# Refining an antibody against a DUF4160 protein

Our target is a DUF4160 domain-containing protein from Negativicutes.

Target sequence: MPKVCQFGKYIIFFWSNEANEPIHVHVCEGTPHADATKIWLDGMVRLAHNKSKIPMRDLNIIMRWLAANRQLIEDKWEKHFRNN

Starting antibody Fv: VH: QVQLQQSDAELVKPGASVKISCKASGYTFTSFSIHWAKQKPEQGLEWIGYIEIGSGTAKYNEKFKGKATLTADKSSSTAYMQLNSLTSEDSAVYFCKRLGISHWGQGTTLTVSS VL: DIQMTQSPASLSVSVGETVTITCRASENIDDVLAWYQQKQGKSPQLLVYAASKLADGVPSRFSGSGSGTQYSLKINSLQSEDFGSYYCQHSFHLPFTFGGGTRLEIK

Co-folded model of the target and the binder:
């Protein structure tokens, strides 16, 4: 599973089996796991769920960074799912 | 390759409506929203709104509410913008663009003249 | 609405010069800012995103900088193909407003 980037103690990543969904990322502390927080990037950056219980202060900072870096995330998404 | 192909230039009379199309290819249409922008001659760009293709939800710049209506047809991978009650102030080039900022259509010129 | 004040509106410069274009937001936009180049008769093309990151294929003579409310695009060693219009845009929250544009004319 590809790592998109590291944001402090958080890893931002895609799962391999989500090519048909609207663009999104998963975020959690440490190693990727099934309960990672999910954030939609299609349209406004918005929270799908926060199952890994990232504190709201950190989550807001992460979501603002994602908004600034939509182009980076788009490029990584297309490279990840195009090259299968 | 990602492509956004827009419909041809339009010449219309005041008071009419027009529907501009934006056909997407080279990617999964439902994965990315389509945004629209207006550019009048010798003037800057204005953001009109976007449509989330998957959900069909549209969001608008308040300035364009009532003027523009954004829709999409998933089966043809085509987004649409309808402009109503046209006046000379609506004469412009209109662009569609995919989510983010790197993939733009070629533009559709709208001329509203009496 | 966040207002984007871009300056200068136009300028005329020679090949080889260095140009700086500025964009001021009416409130903090946390680097959620892009720069576009638009050549006459063409669609805008992305130059910079996240205030300072170059888009793929953009020459290194372009650079973006700034934070908070003040942002700049710098073009070092201007080339003849750099003439055209330049726009900033924020996408921090709706509506995603553009700056007024800068027309760059090459002598």
């Amino acid at each position: 599973m590809p790592k998109v980037c590291q944001f402090g103690k958080y890893i931002i990543f895609f799962w391999s089996n989500e090519a048909n969904e609207p663009i999104h990322v998963h975020v959690c502390e440490g190693t990727p796991h099934a309960d990672a927080t999910k954030i939609w990037l299609d349209g406004m950056v918005r929270l799908a769920h926060n199952k890994s219980k990232i504190p709201m202060r950190d989550l807001n900072i992460i979501m603002r960074w994602l908004a600034a870096n939509r182009q980076l995330i788009e490029d990584k998404w297309e490279k990840h799912f195009r090259n299968n | 390759q990602v492509q956004l192909q827009q419909s041809d230039a339009e010449l219309v009379k005041p008071g009419a409506s027009v529907k501009i199309s934006c056909k997407a290819s080279g990617y999964t249409f439902t994965s990315f929203s389509i945004h629209w922008a207006k550019q009048k001659p010798e003037q800057g760009l204005e953001w009109i709104g976007y449509i989330e293709i998957g959900s069909g939800t549209a969001k608008y710049n308040e300035k364009f509410k009532g003027k523009a209506t954004l829709t999409a047809d998933k089966s043809s991978s085509t987004a649409y913008m309808q402009l109503n009650s046209l006046t000379s102030e609506d004469s412009a080039v209109y662009f569609c663009k995919r989510l983010g900022i790197s993939h733009w259509g070629q533009g559709t010129t709208l001329t509203v003249s009496s | 609405d966040i207002q984007m004040t871009q300056s200068p509106a136009s300028l005329s410069v020679s090949v080889g010069e260095t140009v700086t274009i500025t964009c001021r937001a009416s409130e903090n936009i946390d680097d959620v800012l892009a720069w576009y180049q638009q050549k006459q008769g063409k669609s805008p093309q992305l130059l910079v995103y996240a205030a300072s990151k170059l888009a793929d294929g953009v020459p290194s003579r372009f650079s973006g900088s700034g934070s908070g409310t003040q942002y700049s695009l710098k073009i070092n060693s201007l080339q003849s193909e750099d003439f055209g219009s330049y726009y900033c845009q924020h996408s921090f929250h709706l509506p995603f407003t553009f700056g007024g544009g800068t027309r760059l004319e090459i002598k």

Every structure and binding result we meet here is computed; none is measured.

## Candidate 1

We begin with H:R98N and L:Y49A (H: and L: mark the heavy and light chains, each numbered sequentially; target residues have no prefix). H:R98 forms salt bridges with E74 and E78, while L:Y49 rests against Q71 and L72.

Benchmarked against the start, this candidate ranks far lower for predicted binding. Both bridges vanish, alanine reaches only Q71, and neighbouring L:A50 loses A68. Either replacement could be responsible.

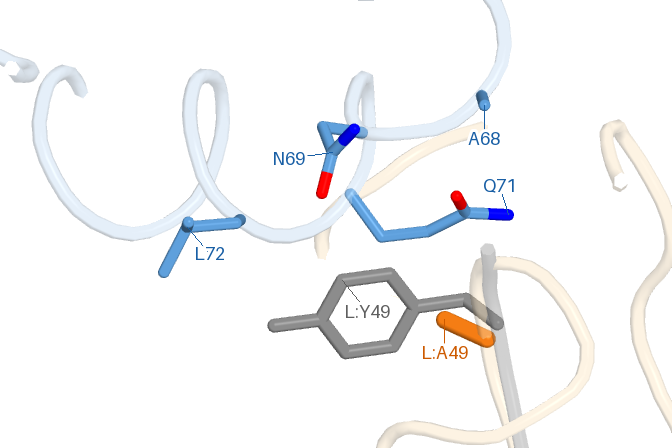
L:Y49A near A68, N69, Q71 and L72, with the old side chain gray, the new one orange and the target blue. The close-ups each come from a single predicted structure, whose polar contacts are dashed; a bond that most other predictions lack is treated as absent in the text.

## Candidate 2

Next we alter the starting binder by H:Y50I and H:S102I. H:Y50 lies against G43 and hydrogen-bonds to the M44 backbone; H:S102 grazes Q71.

The modelled grip loosens. H:I50 only brushes G43, and H:I102 makes no lasting contact. Isoleucine lacks tyrosine's reach and hydroxyl, which probably contributes.

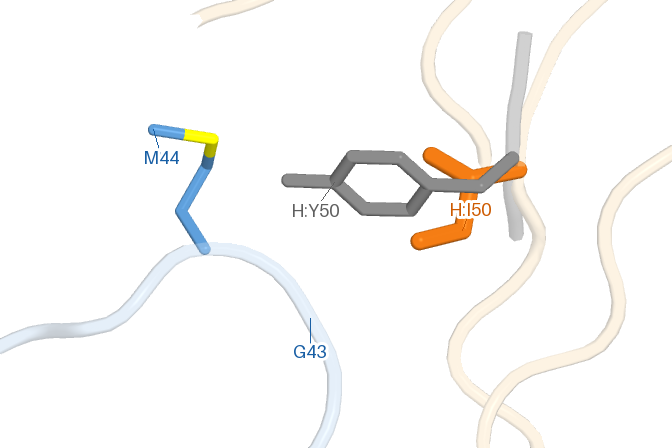
H:Y50I beside G43 and M44.

## Candidate 3

H:E52R reverses a charge in CDR-H2, where the glutamate pairs with R46.

With this replacement, predicted binding improves, and we carry it forward. The arginine lies against D42 and R46, despite sharing the latter's charge. Added packing, and removing an acid near D42, may outweigh the lost salt bridge.

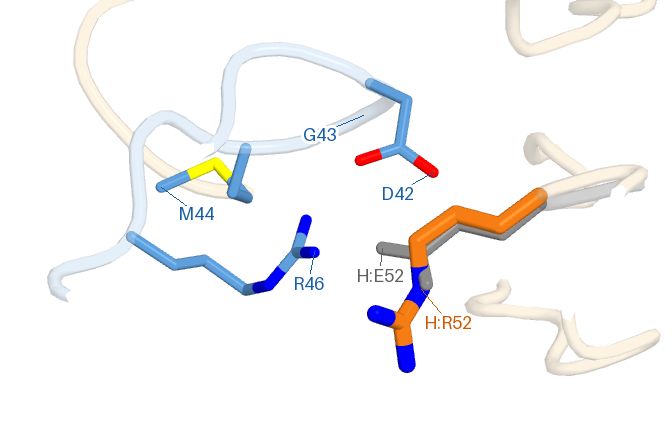
H:E52R among D42, G43, M44 and R46.

## Candidate 4

Now take H:Y27L and H:S31D in CDR-H1. H:Y27 skims E78, and H:S31 hydrogen-bonds to the backbones of E21 and I23.

With both introduced, computed affinity falls sharply. No reliable bound structure emerges, so contacts cannot tell us why, though an aspartate near E21 might be repelled.

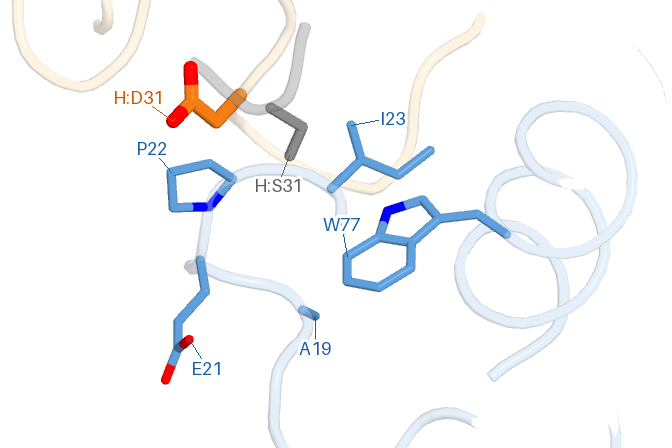
H:S31D near A19, E21, P22, I23 and W77.

## Candidate 5

H:R52D puts a short acid in place of the arginine lying against D42 and R46.

What it produces is weaker predicted binding. Aspartate bridges to R46 but sits close to negatively charged D42. Both acids trail arginine here, suggesting that suiting D42 matters more than pairing with R46.

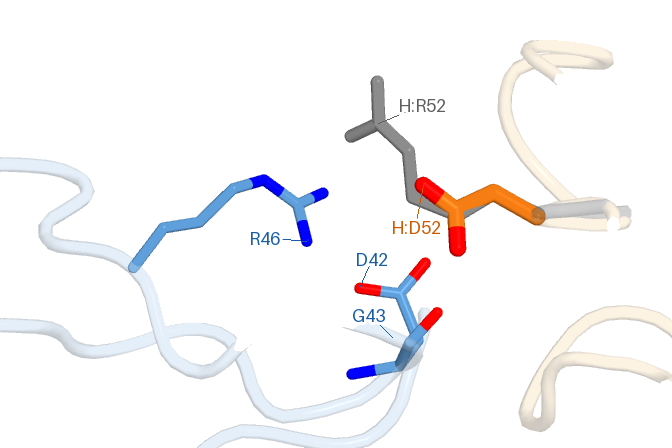
H:R52D beside D42, G43 and R46.

## Candidate 6

We turn to L:Y49F and L:K53S. The tyrosine now contacts N69, Q71 and L72, and the lysine hydrogen-bonds to N69.

Against the best design so far, this candidate ranks far lower for predicted binding, and its placement is uncertain. Losing two polar groups near N69 may be costly, but we cannot separate their effects.

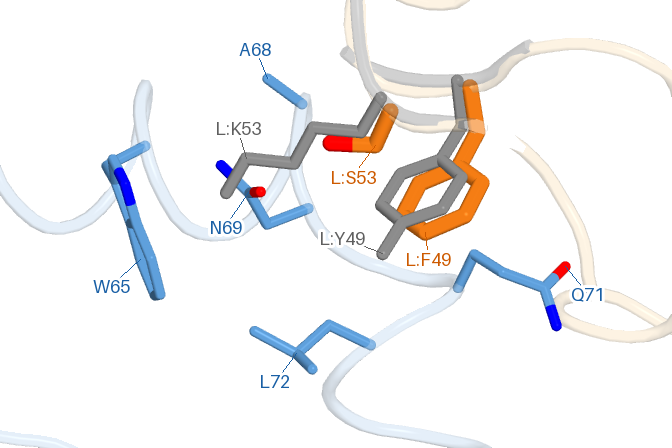
L:Y49F and L:K53S, overlaid on the earlier design's pose, near N69, Q71 and L72.

## Candidate 7

Here the binder is altered by H:L99K and L:Y49W. The leucine leans on R70; the tyrosine covers N69, Q71 and L72.

The expected grip loosens greatly, leaving no trustworthy complex to inspect. Lysine might repel R70, or tryptophan might be too bulky.

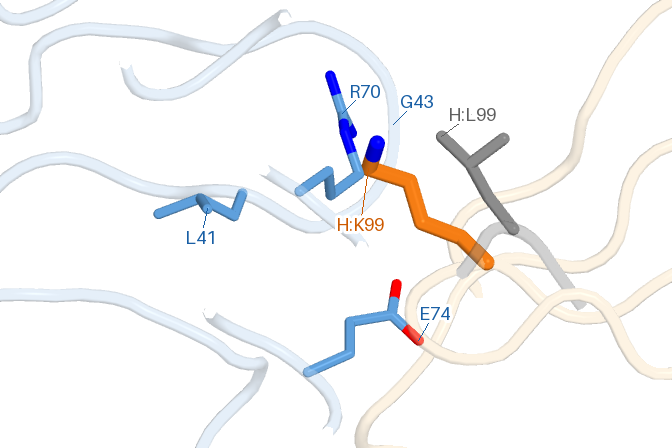
H:L99K, overlaid on the earlier design's pose, near L41, G43, R70 and E74.

## Candidate 8

In CDR-L3 we have L:F92Y and L:H93R. The phenylalanine rests on R64, and the histidine grazes M44.

With this pair, predicted binding holds about steady, and we keep neither. Both contacts persist, and H:S31 gains a hydrogen bond to the A19 backbone. The added hydroxyl and charge apparently find no useful partner.

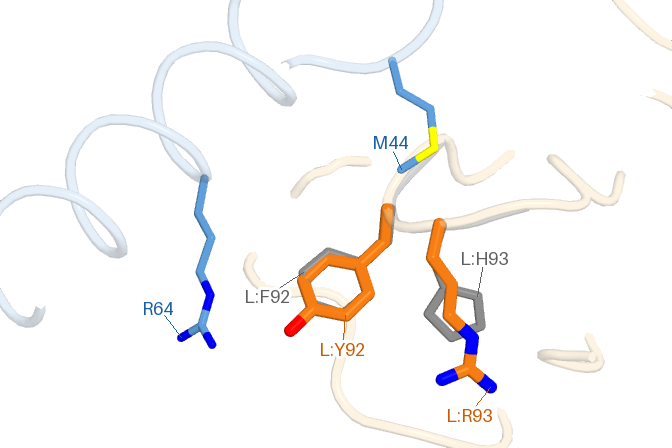
L:F92Y and L:H93R beside M44 and R64.

## Candidate 9

Consider H:G54Q with H:I101F. The glycine has no stable target contact, while the isoleucine's backbone hydrogen-bonds to Q71.

With these introduced, modelled affinity rises, and both join H:R52 in the best design so far. H:Q54 meets P22, and H:F101 keeps the backbone bond while settling against R70 and Q71. H:G100 gains a hydrogen bond to E74 and H:S102 bonds to Q71, although H:S31 loses its bond to E21 and L:A50 its bond to A68.

Broader packing and a better-seated CDR-H3 plausibly help, but we cannot credit either replacement alone.

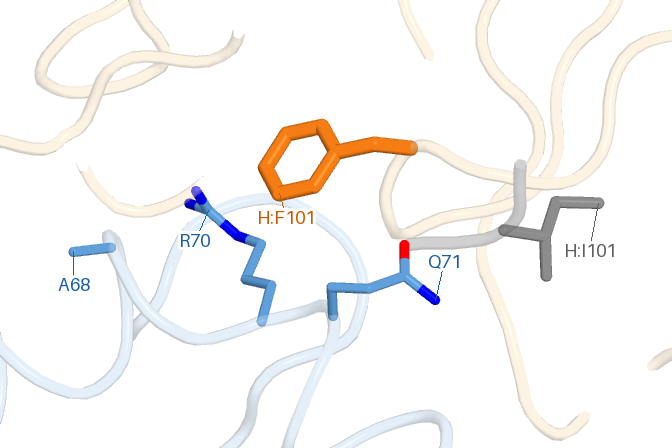
H:I101F near A68, R70 and Q71, with the old binder overlaid on the new pose.

## Candidate 10

H:Y27N and H:G100K replace a tyrosine that skims E78 and a glycine whose backbone bonds to E74.

What they produce is much weaker predicted binding. H:N27 has no lasting contact, and H:K100 only brushes A67, A68 and R70. Despite gains at W77 and D42, the binder loses backbone bonds to R70, Q71 and E74. Perhaps this loop needs glycine's compactness, though losing the tyrosine may also matter.

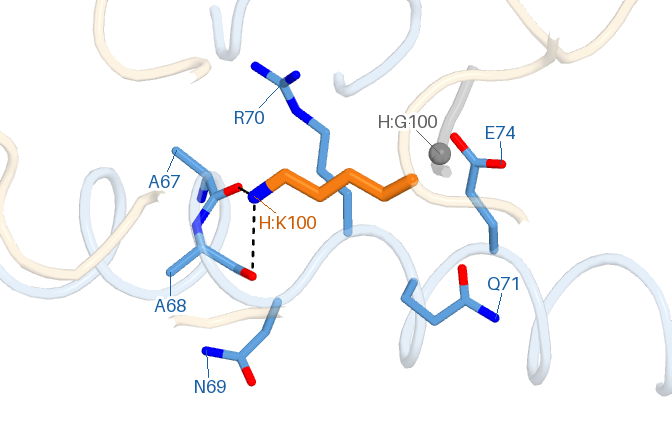
H:G100K near A67, A68, R70 and E74.

## Candidate 11

L:Y49S changes only the framework tyrosine covering N69, Q71 and L72.

Benchmarked against the best design so far, it ranks far lower for computed binding. Serine scarcely reaches Q71, and three other contacts go: L:K53 with N69, H:G100 with E74, and H:F101 with R70. The ring seems to help seat both chains.

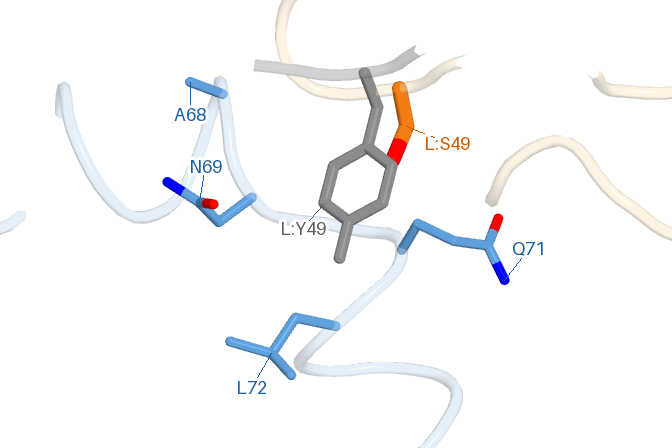
L:Y49S beside A68, N69, Q71 and L72.

## Candidate 12

We alter the binder by H:L99D. By now this leucine only grazes I23, L41, D42, G43, R70 and E74.

The predicted grip stays much as it was, so leucine remains. Aspartate bridges to R70, contacts D42 and bonds to the G43 backbone. However, H:F101 and H:S102 lose backbone bonds to Q71, as does L:S91 to R70. Gains and losses appear to cancel.

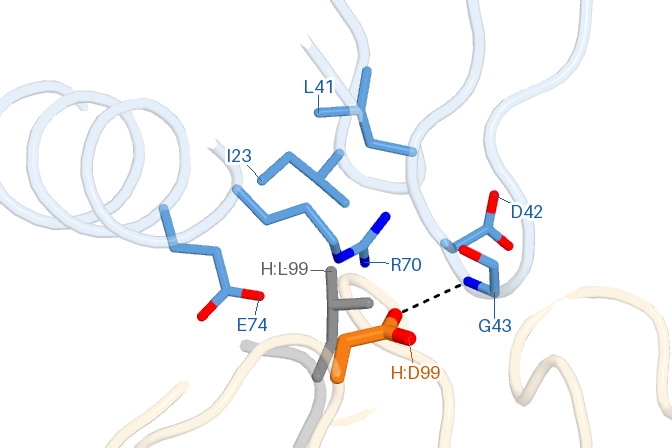
H:L99D among I23, L41, D42, G43, R70 and E74.

## Candidate 13

Next come H:Y50K and H:S102R. The tyrosine covers G43 and M44, bonding to the latter's backbone; the serine hydrogen-bonds to Q71.

With these replacements, modelled binding weakens greatly. H:R102 gains a salt bridge to D75, but H:K50 merely skims G43 and M44. As in candidate 2, I suspect the missing tyrosine, though both candidates also change H:S102.

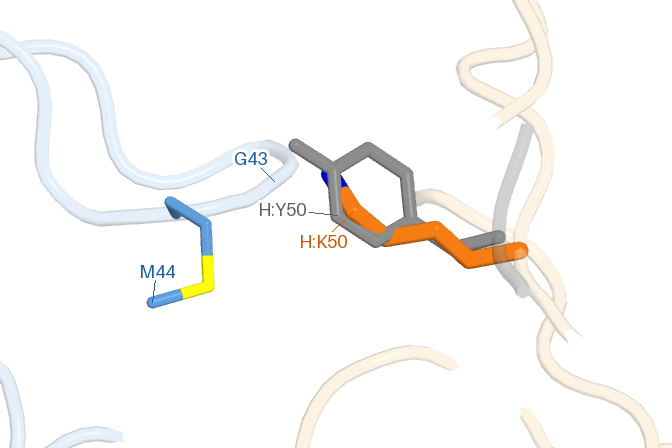
H:Y50K beside G43 and M44.

## Candidate 14

L:A50W and L:S91H enlarge two small residues. The alanine sits against A68, and the serine hydrogen-bonds to R70.

With both introduced, expected affinity falls steeply. Crowding is a reasonable guess, but we have no dependable bound structure to check.

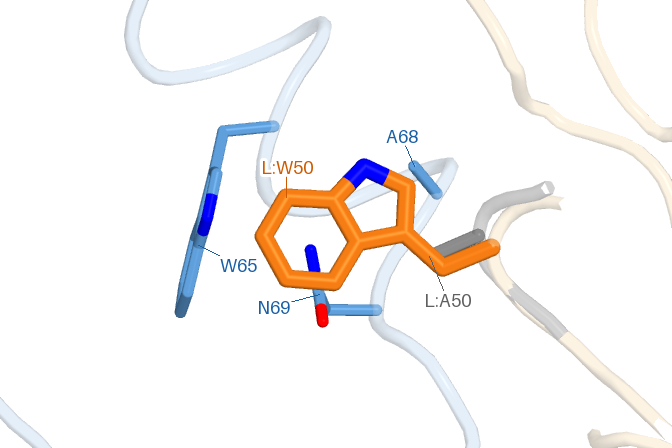
L:A50W near W65, A68 and N69.

## Candidate 15

H:L99N puts a neutral amide where leucine lightly contacts residues including L41, G43 and E74.

What it produces is essentially unaltered predicted binding, so leucine stays. Asparagine contacts D42 and hydrogen-bonds to E74 and the backbones of L41 and G43. Meanwhile L:S91 loses its bonds to R70, and H:R98 its packing against E74. Again, we seem to be trading contacts.

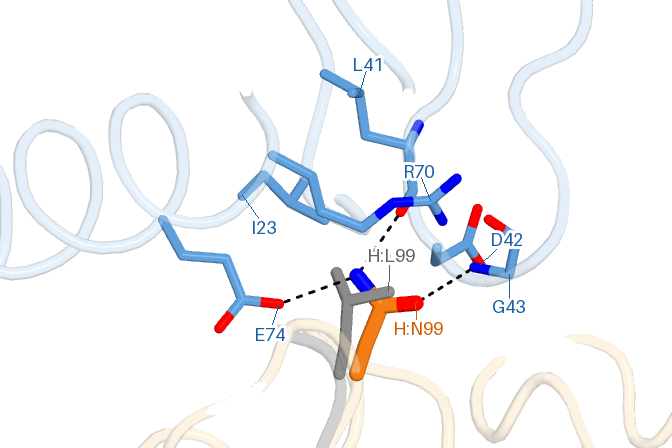
H:L99N among I23, L41, D42, G43, R70 and E74.

## Candidate 16

H:Y50L and H:R52Q replace the tyrosine on G43 and M44 and the arginine on D42 and R46.

Against the best design so far, this candidate ranks far lower for predicted binding. H:Q52 hydrogen-bonds to D42, but H:L50 hardly reaches G43 and loses M44. Reduced packing at either position could explain the drop.

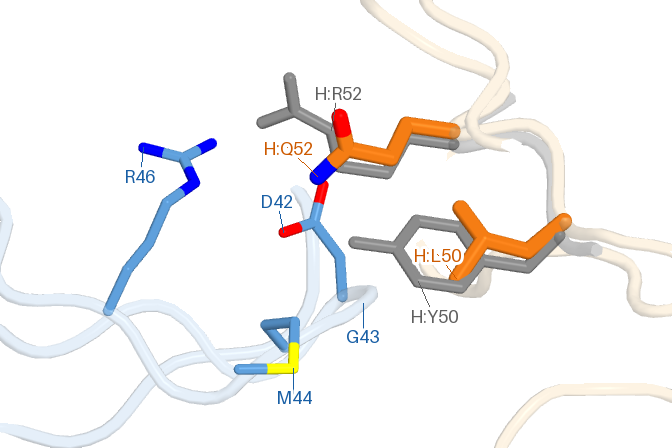
H:R52Q and H:Y50L near D42, G43, M44 and R46.

## What this target wants

Our best design is candidate 9, carrying H:E52R, H:G54Q and H:I101F. It is predicted to bind far better than the start.

Its sequence: VH: QVQLQQSDAELVKPGASVKISCKASGYTFTSFSIHWAKQKPEQGLEWIGYIRIQSGTAKYNEKFKGKATLTADKSSSTAYMQLNSLTSEDSAVYFCKRLGFSHWGQGTTLTVSS VL: DIQMTQSPASLSVSVGETVTITCRASENIDDVLAWYQQKQGKSPQLLVYAASKLADGVPSRFSGSGSGTQYSLKINSLQSEDFGSYYCQHSFHLPFTFGGGTRLEIK

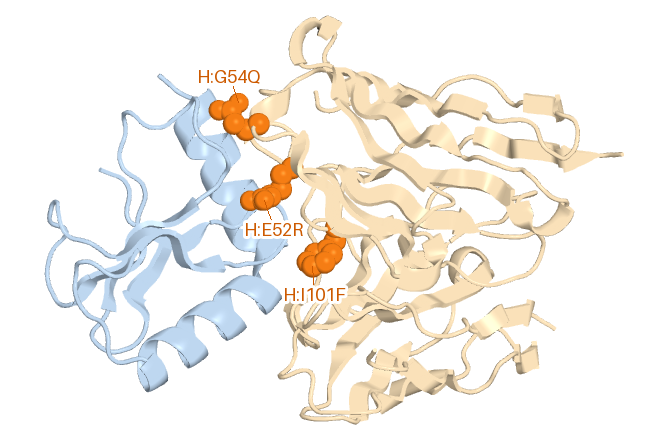
The final complex, with the target pale blue, the binder pale orange and side chains that differ from the start as orange spheres.

Along the target's R64 to E78 stretch, the predictions favor tyrosine at L:49, where serine alone is very costly. Paired replacements also point, less directly, to arginine at H:98 facing E74 and E78, glycine at H:100, an aromatic ring at H:101, and small residues at L:50 and L:91.

Around D42 to R46, they favor arginine over an acid at H:52, and probably tyrosine at H:50. Glutamine at H:54 may add useful contact with P22. H:99 tolerates leucine, aspartate or asparagine.

The predictions argue against shrinking the interface tyrosines, adding bulk near A68, or gaining a salt bridge at the expense of the contacts around it.